Student: The target is signal recognition particle 19 kDa protein from a Thermoplasmatales archaeon: MREEQRYVLWPVYFDRRATRKQGRRVAREQAVPNPRTDEVLRAARKAGLEAEKQEKAAYPGRWWQREGRILVETEQSKTDIIHAVAQHLAKSRES

The starting nanobody, numbered sequentially, is: QVQLVESGGGLVQAGGSLRLSCAASGYIDDFLSVGWFRQAPGKEREGVAAMRSFSDGTLYADSVKGRFTISRDKGKNTVYLQMDSLKPEDTATYYCAAYYIDPGDGEKIHWGQGTQVTVSS

The predicted pose of the binder on its target:
């Protein structure tokens, strides 16, 4: 039985405007332009993940990074949840 | 290995202007954001101005809005801070900074060595 893990998902993982070096973690075809943190949260929940939004990072150097991030608790691998979230995020943009 | 090198600091009278430059040895477009921080003696380092690498978004500290302008030259891999209407309170060491999320899921800030700006009254 796999142990539950806590992962951080950044909206940039799913951003079609970003390069992989800038932080995109899925193929451009699986990404969306300008994903908002709230959209990523909803996509994670639609993928069946236990997820919550963390809006403002406590690190002082993050003064310019204000959009927050998503915390996910899961038994799945990080790679698997990134692709599952991307799939649901893309679906939400089709309608 | 990315290095950030600031230049353009110096001594200037109140009301004057300076333009800081930050040259990167790597590809500055590989970062999520680039910007400027400053630190006066005895104070904590504070954010001054920043811009995102793949949007037109800019961010300024309230204390510098309307006086400072961040920009970049896409062809020269360089970030600038135009500082107008300088005040003695702007005296500090100014640092270029680049922000990214590395593949190991960590947040990273790469700092330059700093350039001194001194504004005399």
């Amino acid at each position: 039985m796999r142990e539950e893990q806590r992962y951080v998902l950044w909206p940039v993982y799913f951003d079609r405007r970003a390069t992989r070096k800038q932080g995109r973690r899925v193929a451009r075809e699986q990404a969306v332009p300008n994903p908002r943190t709230d959209e990523v949260l909803r996509a994670a929940r639609k993928a069946g993940l236990e997820a919550e939004k963390q809006e403002k990072a406590a690190y002082p150097g993050r003064w310019w990074q204000r959009e927050g991030r998503i915390l996910v608790e899961t038994e799945q691998s990080k790679t698997d949840i990134i692709h599952a979230v991307a799939q649901h995020l893309a679906k939400s943009r089709e309608s | 290995q990315v290095q950030l090198v600031e230049s353009g600091g110096g001594l200037v009278q109140a009301g004057g202007s300076l333009r800081l430059s930050c040259a990167a040895s790597g590809y500055i477009d590989d970062f999520l954001s680039v910007g400027w921080f400053r630190q006066a003696p005895g104070k904590e380092r504070e954010g001054v101005a920043a811009m995102r690498s793949f949007s037109d978004g800019t961010l300024y500290a309230d204390s510098v809005k309307g006086r400072f302008t961040i920009s970049r030259d896409k062809g020269k891999n360089t970030v600038y801070l135009q500082m107008d209407s300088l005040k003695p309170e702007d005296t500090a060491t100014y640092y270029c900074a680049a922000y990214y999320i590395d593949p190991g899921d960590g947040e990273k800030i790469h700092w330059g060595q700093g350039t001194q700006v001194t504004v005399s009254s």

All structures and binding outcomes here are computational estimates, and none has been measured.

Judge the first step, G106E in CDR3: does predicted binding drop?

Tutor: No, it climbs, making this the template, our best design so far. Neither residue steadily touches the target. Binder D105 gains a backbone hydrogen bond to target W10, while binder D102 loses one to target R25. Replacing flexible glycine may reshape the loop.

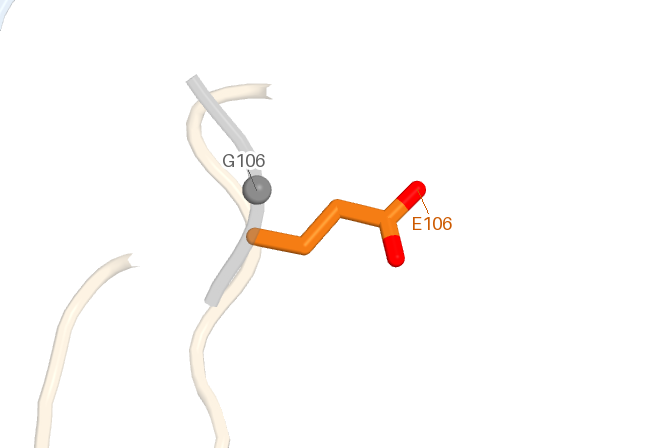
G106E has no target residue close enough to draw; close-ups show old side chains gray, new ones orange and target residues blue. Only one of the repeated predictions is pictured each time, with dashes for its possible hydrogen bonds; the discussion ignores those that don't recur across predictions.

Student: Is the interaction likely to be reinforced by F54Y in CDR2?

Tutor: No, likely left as is, so F54 stays. Both rings rest against target R17, A18 and Q22, and the added hydroxyl finds no partner.

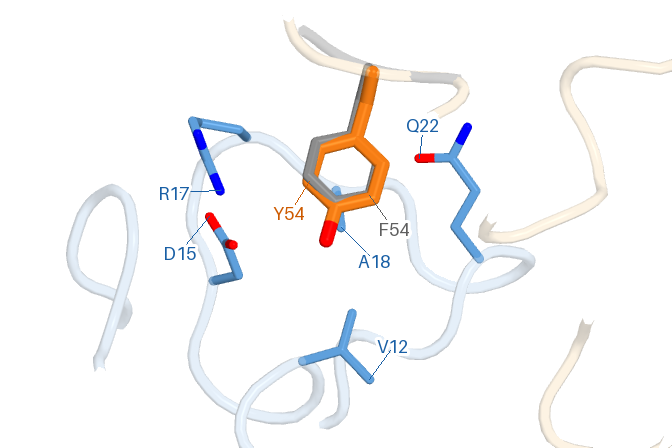
F54Y with target V12, R17, A18 and Q22.

Student: With S53T in CDR2 plus Y100R and P103D in CDR3, is modelled binding tighter or looser?

Tutor: Tighter, and all three join the template. T53 hydrogen-bonds to target Q22, which serine only grazed. R100 newly brushes target K21, and D103, like the proline, skims target R25. The new bond may help, but no mutation is tested alone.

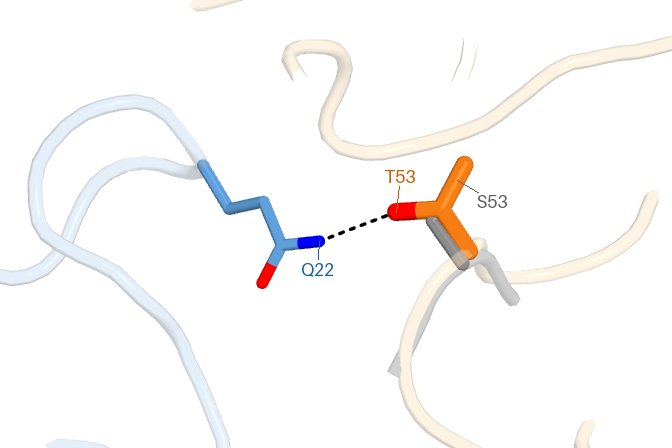
S53T with target Q22.

Student: What would you anticipate from Y99A and E107L in CDR3?

Tutor: A predicted improvement, so both are kept. A99 still meets target W64 but gives up G61 and Q65. Glutamate's salt bridge to target R69 and hydrogen bond to G61 disappear, while leucine lies against target W10 and W64. A nonpolar side chain plausibly suits those tryptophans, and alanine may make room.

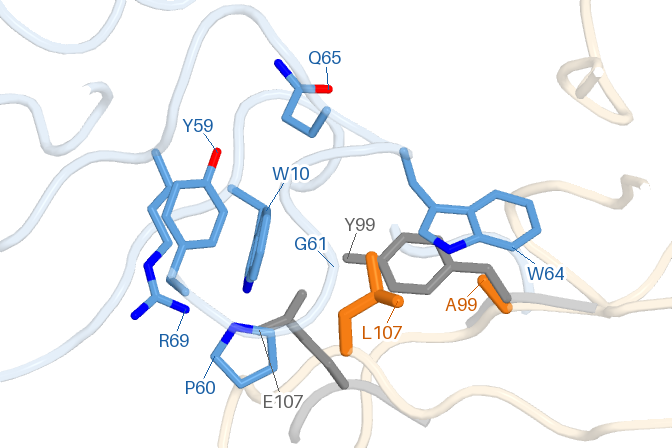
E107L and Y99A with target W10, G61, W64, Q65 and R69.

Student: Characterise the outcome of S55R in CDR2 with I101R in CDR3.

Tutor: Severely impaired binding is predicted, with no reliable docked structure, so the template stands. S55 grazed target R17, while I101 nestled against target W10 and Y13, its backbone bonding to R25. Both new positive charges could be unwelcome near those arginines.

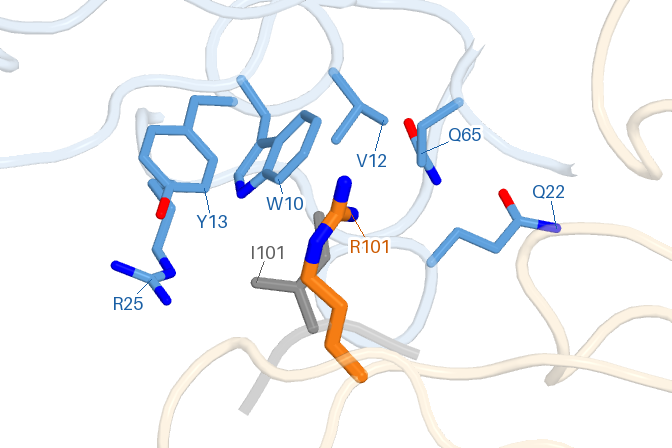
I101R with target W10, Y13 and R25.

Student: Do S55Q and I101F represent an improvement?

Tutor: No, a large predicted regression. Q55 gains a hydrogen bond to target R17, but F101 exchanges target Y13 and R25 for V12 and G23. Binder D105 also loses hydrogen bonds to target W10 and Y13, suggesting that the ring displaces CDR3.

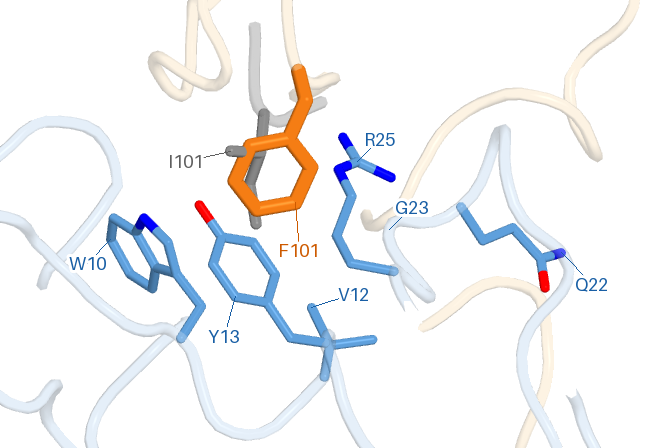
I101F with target W10, V12, Y13, G23 and R25.

Student: Judge G35L in CDR1 with A97R in CDR3: does predicted binding drop?

Tutor: Yes, steeply, and no trustworthy complex emerges. Target W64 sat against binder A97 and just reached binder G35. Larger side chains probably fill the space it needs.

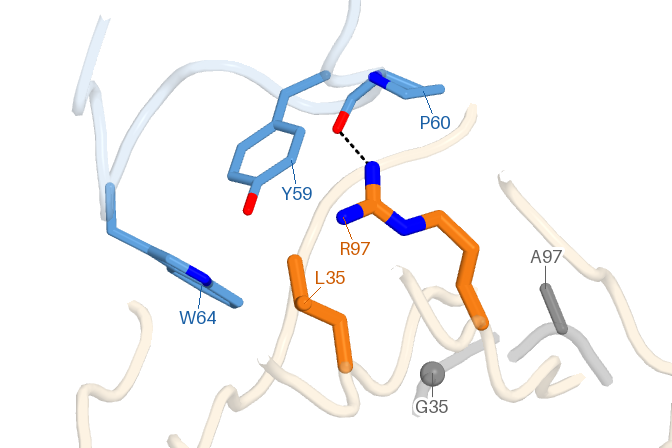
A97R and G35L with target Y59, P60 and W64.

Student: Are I101M and D103W likely to reinforce the interaction?

Tutor: No, they likely undermine it. Methionine keeps isoleucine's contacts and adds target G23. Tryptophan, however, loses the backbone hydrogen bond from position 103 to target K78, and binder D105 loses its bond to target Y13. Either mutation could be responsible.

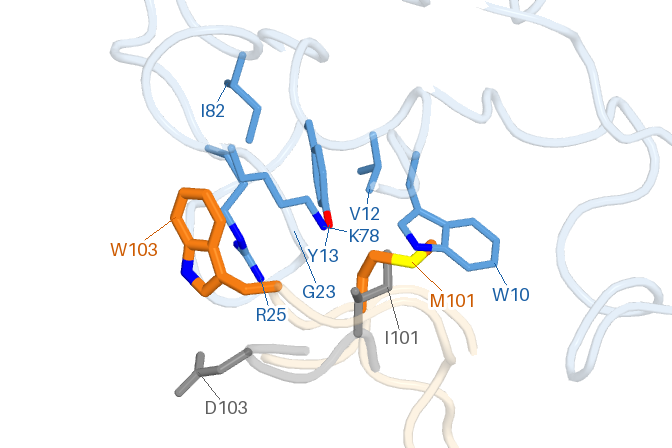
I101M and D103W with target W10, Y13, R25 and K78.

Student: Is modelled binding tighter or looser with S55K and, in CDR3, I109T?

Tutor: Looser. K55 hydrogen-bonds to target N34 but brings positive charge beside target R17. T109 keeps isoleucine's contact with target W64 and adds a hydrogen bond. Charge repulsion or lost nonpolar surface may outweigh these bonds.

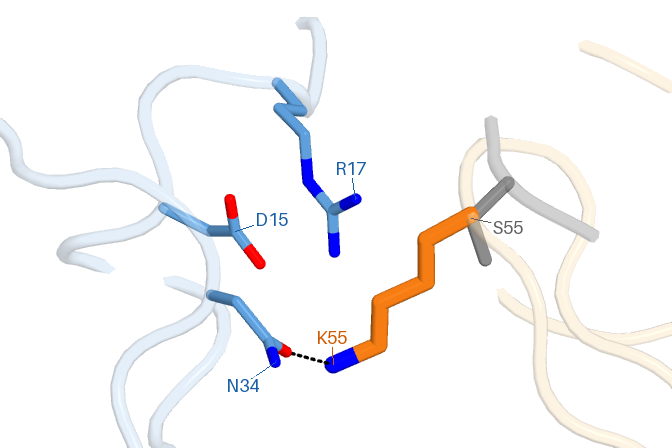
S55K with target D15, R17 and N34.

Student: What would you expect from L32Y in CDR1 with I109V?

Tutor: A computed improvement, and this becomes the template. Tyrosine preserves leucine's contact with target V12 and adds a hydrogen bond to target Q65. Valine touches target W64 as isoleucine did. The added bond is a plausible cause, though the mutations arrive together.

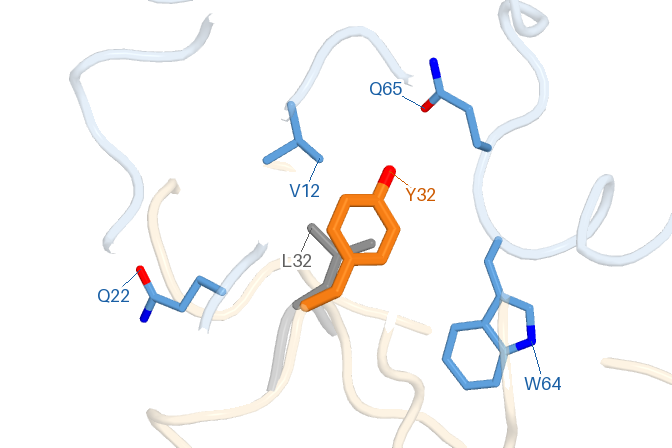
L32Y with target V12, W64 and Q65.

Student: Characterise the outcome of L107R.

Tutor: Predicted binding is greatly impaired. Arginine retains target W10 and hydrogen-bonds to Q65, but abandons G61 and W64. Binder A50 and R52 lose their hold on W64 too. This single mutation supports a nonpolar residue between the target's tryptophans.

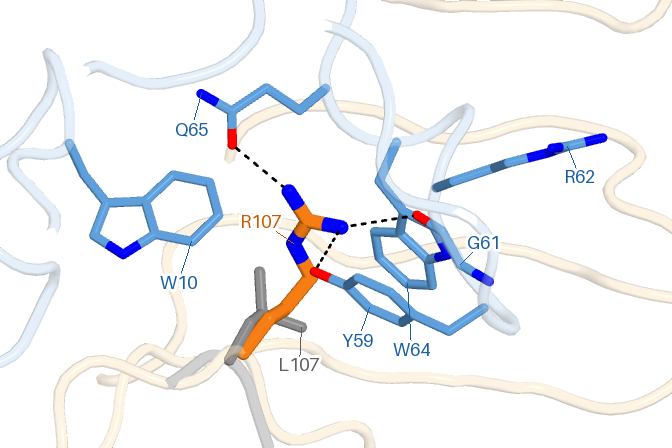
L107R with target W10, G61, W64 and Q65.

Student: Do Y32I and S55T improve on the template?

Tutor: No, they are predicted to be far worse. Isoleucine keeps target V12 but cannot hydrogen-bond to Q65, while threonine, like serine, skims target R17. Binder D30's salt bridge to target K21 and binder R52's bond to target W64 also vanish, hinting at a wider shift.

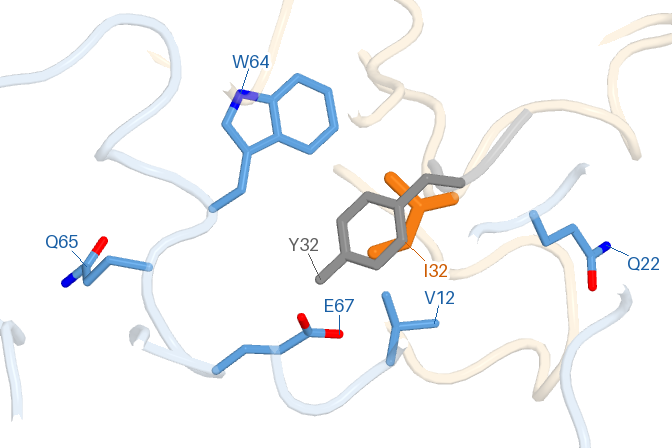
Y32I with target V12, W64 and Q65.

Student: Judge F31I in CDR1 with D105A: does predicted binding fall?

Tutor: Yes, sharply. Position 31 only brushes target Q22 either way, although neighbouring CDR1 contacts rearrange. Alanine keeps the backbone bond to target W10 but forfeits aspartate's hydrogen bond to target Y13 and salt bridge to K78, probably the greater loss.

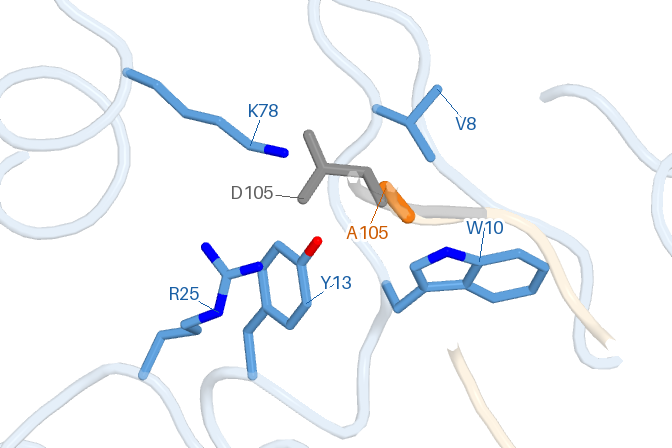
D105A with target V8, W10, Y13 and K78.

Student: Is D30M in CDR1, together with F54Y, likely to strengthen the interaction?

Tutor: No, it likely weakens it greatly. Uncharged methionine loses the salt bridge to target K21, while Y54 keeps phenylalanine's contacts. F54Y made little difference on an earlier template, so suspicion falls on D30M.

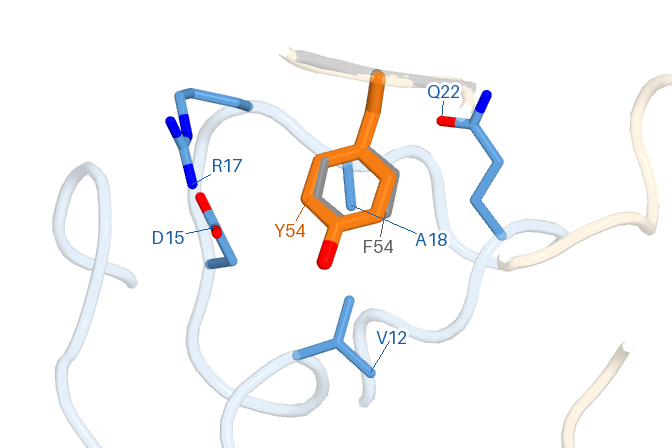
F54Y with target V12, R17, A18 and Q22.

Student: Do F54I and I101F give a tighter or looser predicted binder?

Tutor: Much looser. I54 no longer reaches target V12. F101 again trades target Y13 and R25 for V12 and G23, and binder D103 loses its bond to target K78. Both variants with F101 fare poorly, though each carries another mutation.

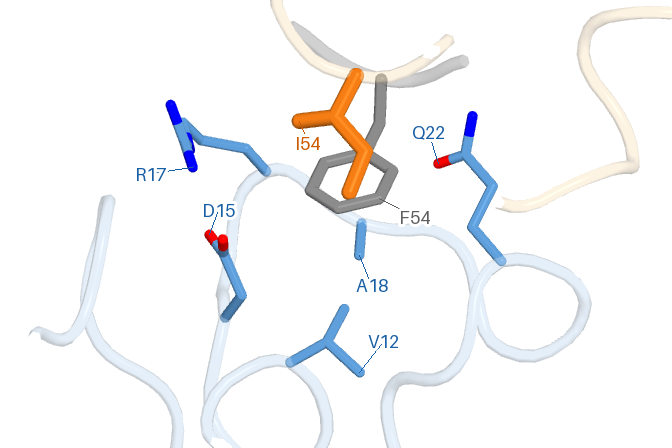
F54I with target V12, R17, A18 and Q22.

Student: What would you anticipate from Y32L, D105G and E106D?

Tutor: A large predicted decline. L32 gives up the bond to target Q65. G105 retains only the backbone bond to target W10, losing V8, Y13 and K78. D106 loses glutamate's faint contact with target P60 and R69. The missing polar bonds at 32 and 105 may both matter.

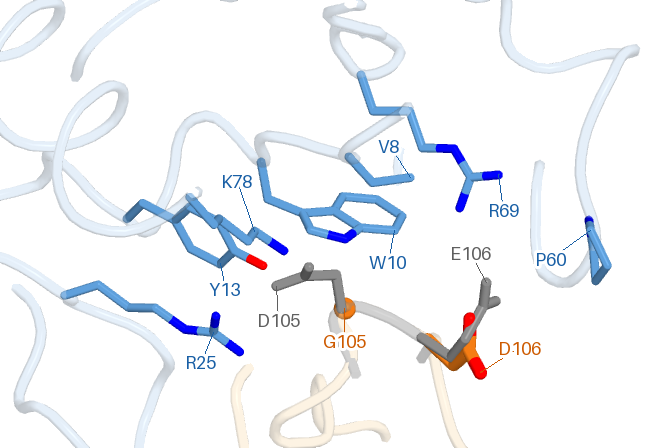
D105G and E106D with target W10, Y13, P60, R69 and K78.

Student: Characterise the outcome of S33Y in CDR1 with S55Y.

Tutor: Binding is heavily impaired in the model. Y33 keeps target W64 and adds a hydrogen bond to Q65. Y55 goes from serine's light touch on target R17 to bonding with target D15 and N34. But binder R52 loses its bonds to target W64 and Q65, so the bulky rings may push CDR2 out of place.

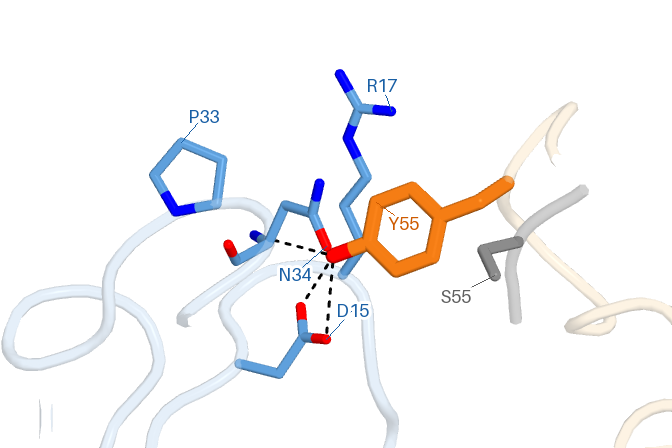
S55Y with target D15, R17 and N34.

Student: Do F54I, A99V and D105N represent an improvement?

Tutor: No, a predicted regression. I54 again loses target V12, while V99 touches target W64 as alanine did. N105 bonds to target V8 and R69 instead of W10, Y13 and K78. Asparagine resembles aspartate in shape but lacks the charge for a salt bridge, which may contribute.

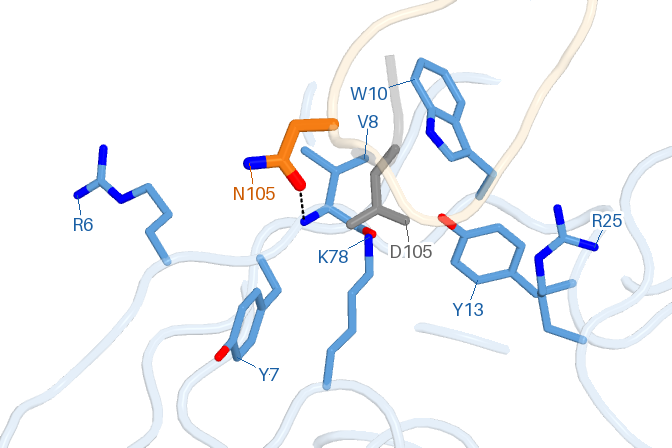
D105N with target V8, W10, Y13 and K78.

Student: Which design is best overall?

Tutor: The template reached with L32Y and I109V, which also carries S53T, Y99A, Y100R, P103D, G106E and E107L. It has a confidently modelled interface and is predicted to bind far better than the start: QVQLVESGGGLVQAGGSLRLSCAASGYIDDFYSVGWFRQAPGKEREGVAAMRTFSDGTLYADSVKGRFTISRDKGKNTVYLQMDSLKPEDTATYYCAAARIDDGDELKVHWGQGTQVTVSS

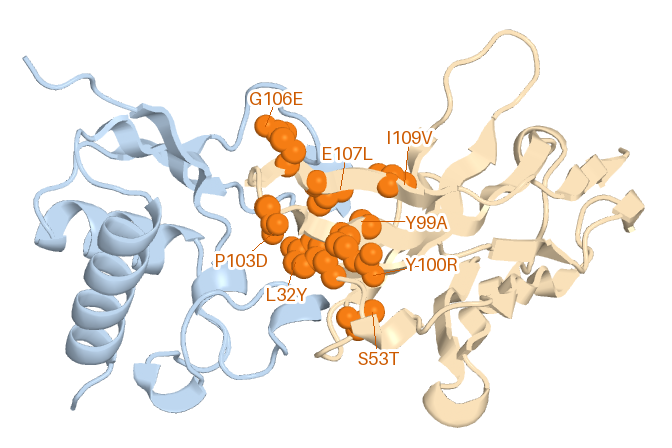
The final complex, with the target pale blue, the binder pale orange and side chains that differ from the start as orange spheres.

Student: What does this target want from a binder?

Tutor: The predictions favor room for target W64, lined by small binder residues at 33, 35, 50, 97 and 99, plus F37 and V109. Binder L107 lies between target W64 and W10, I101 meets target W10 and Y13, and an aromatic ring at 54 covers target V12, R17, A18 and Q22.

Around that core, they favor acidic binder D105 for target Y13 and K78, and D30 for target K21. Hydrogen bonds run from binder Y32 and R52 to target Q65, and from binder T53 to target Q22.

They disfavor arginine at binder position 107. Less certainly, since those mutations come in combinations, they argue against bulk at 33, 35 or 97, replacing S55 or I101, and removing the charge at 30 or 105. An added hydrogen bond is no guarantee of better predicted binding when established contacts are lost.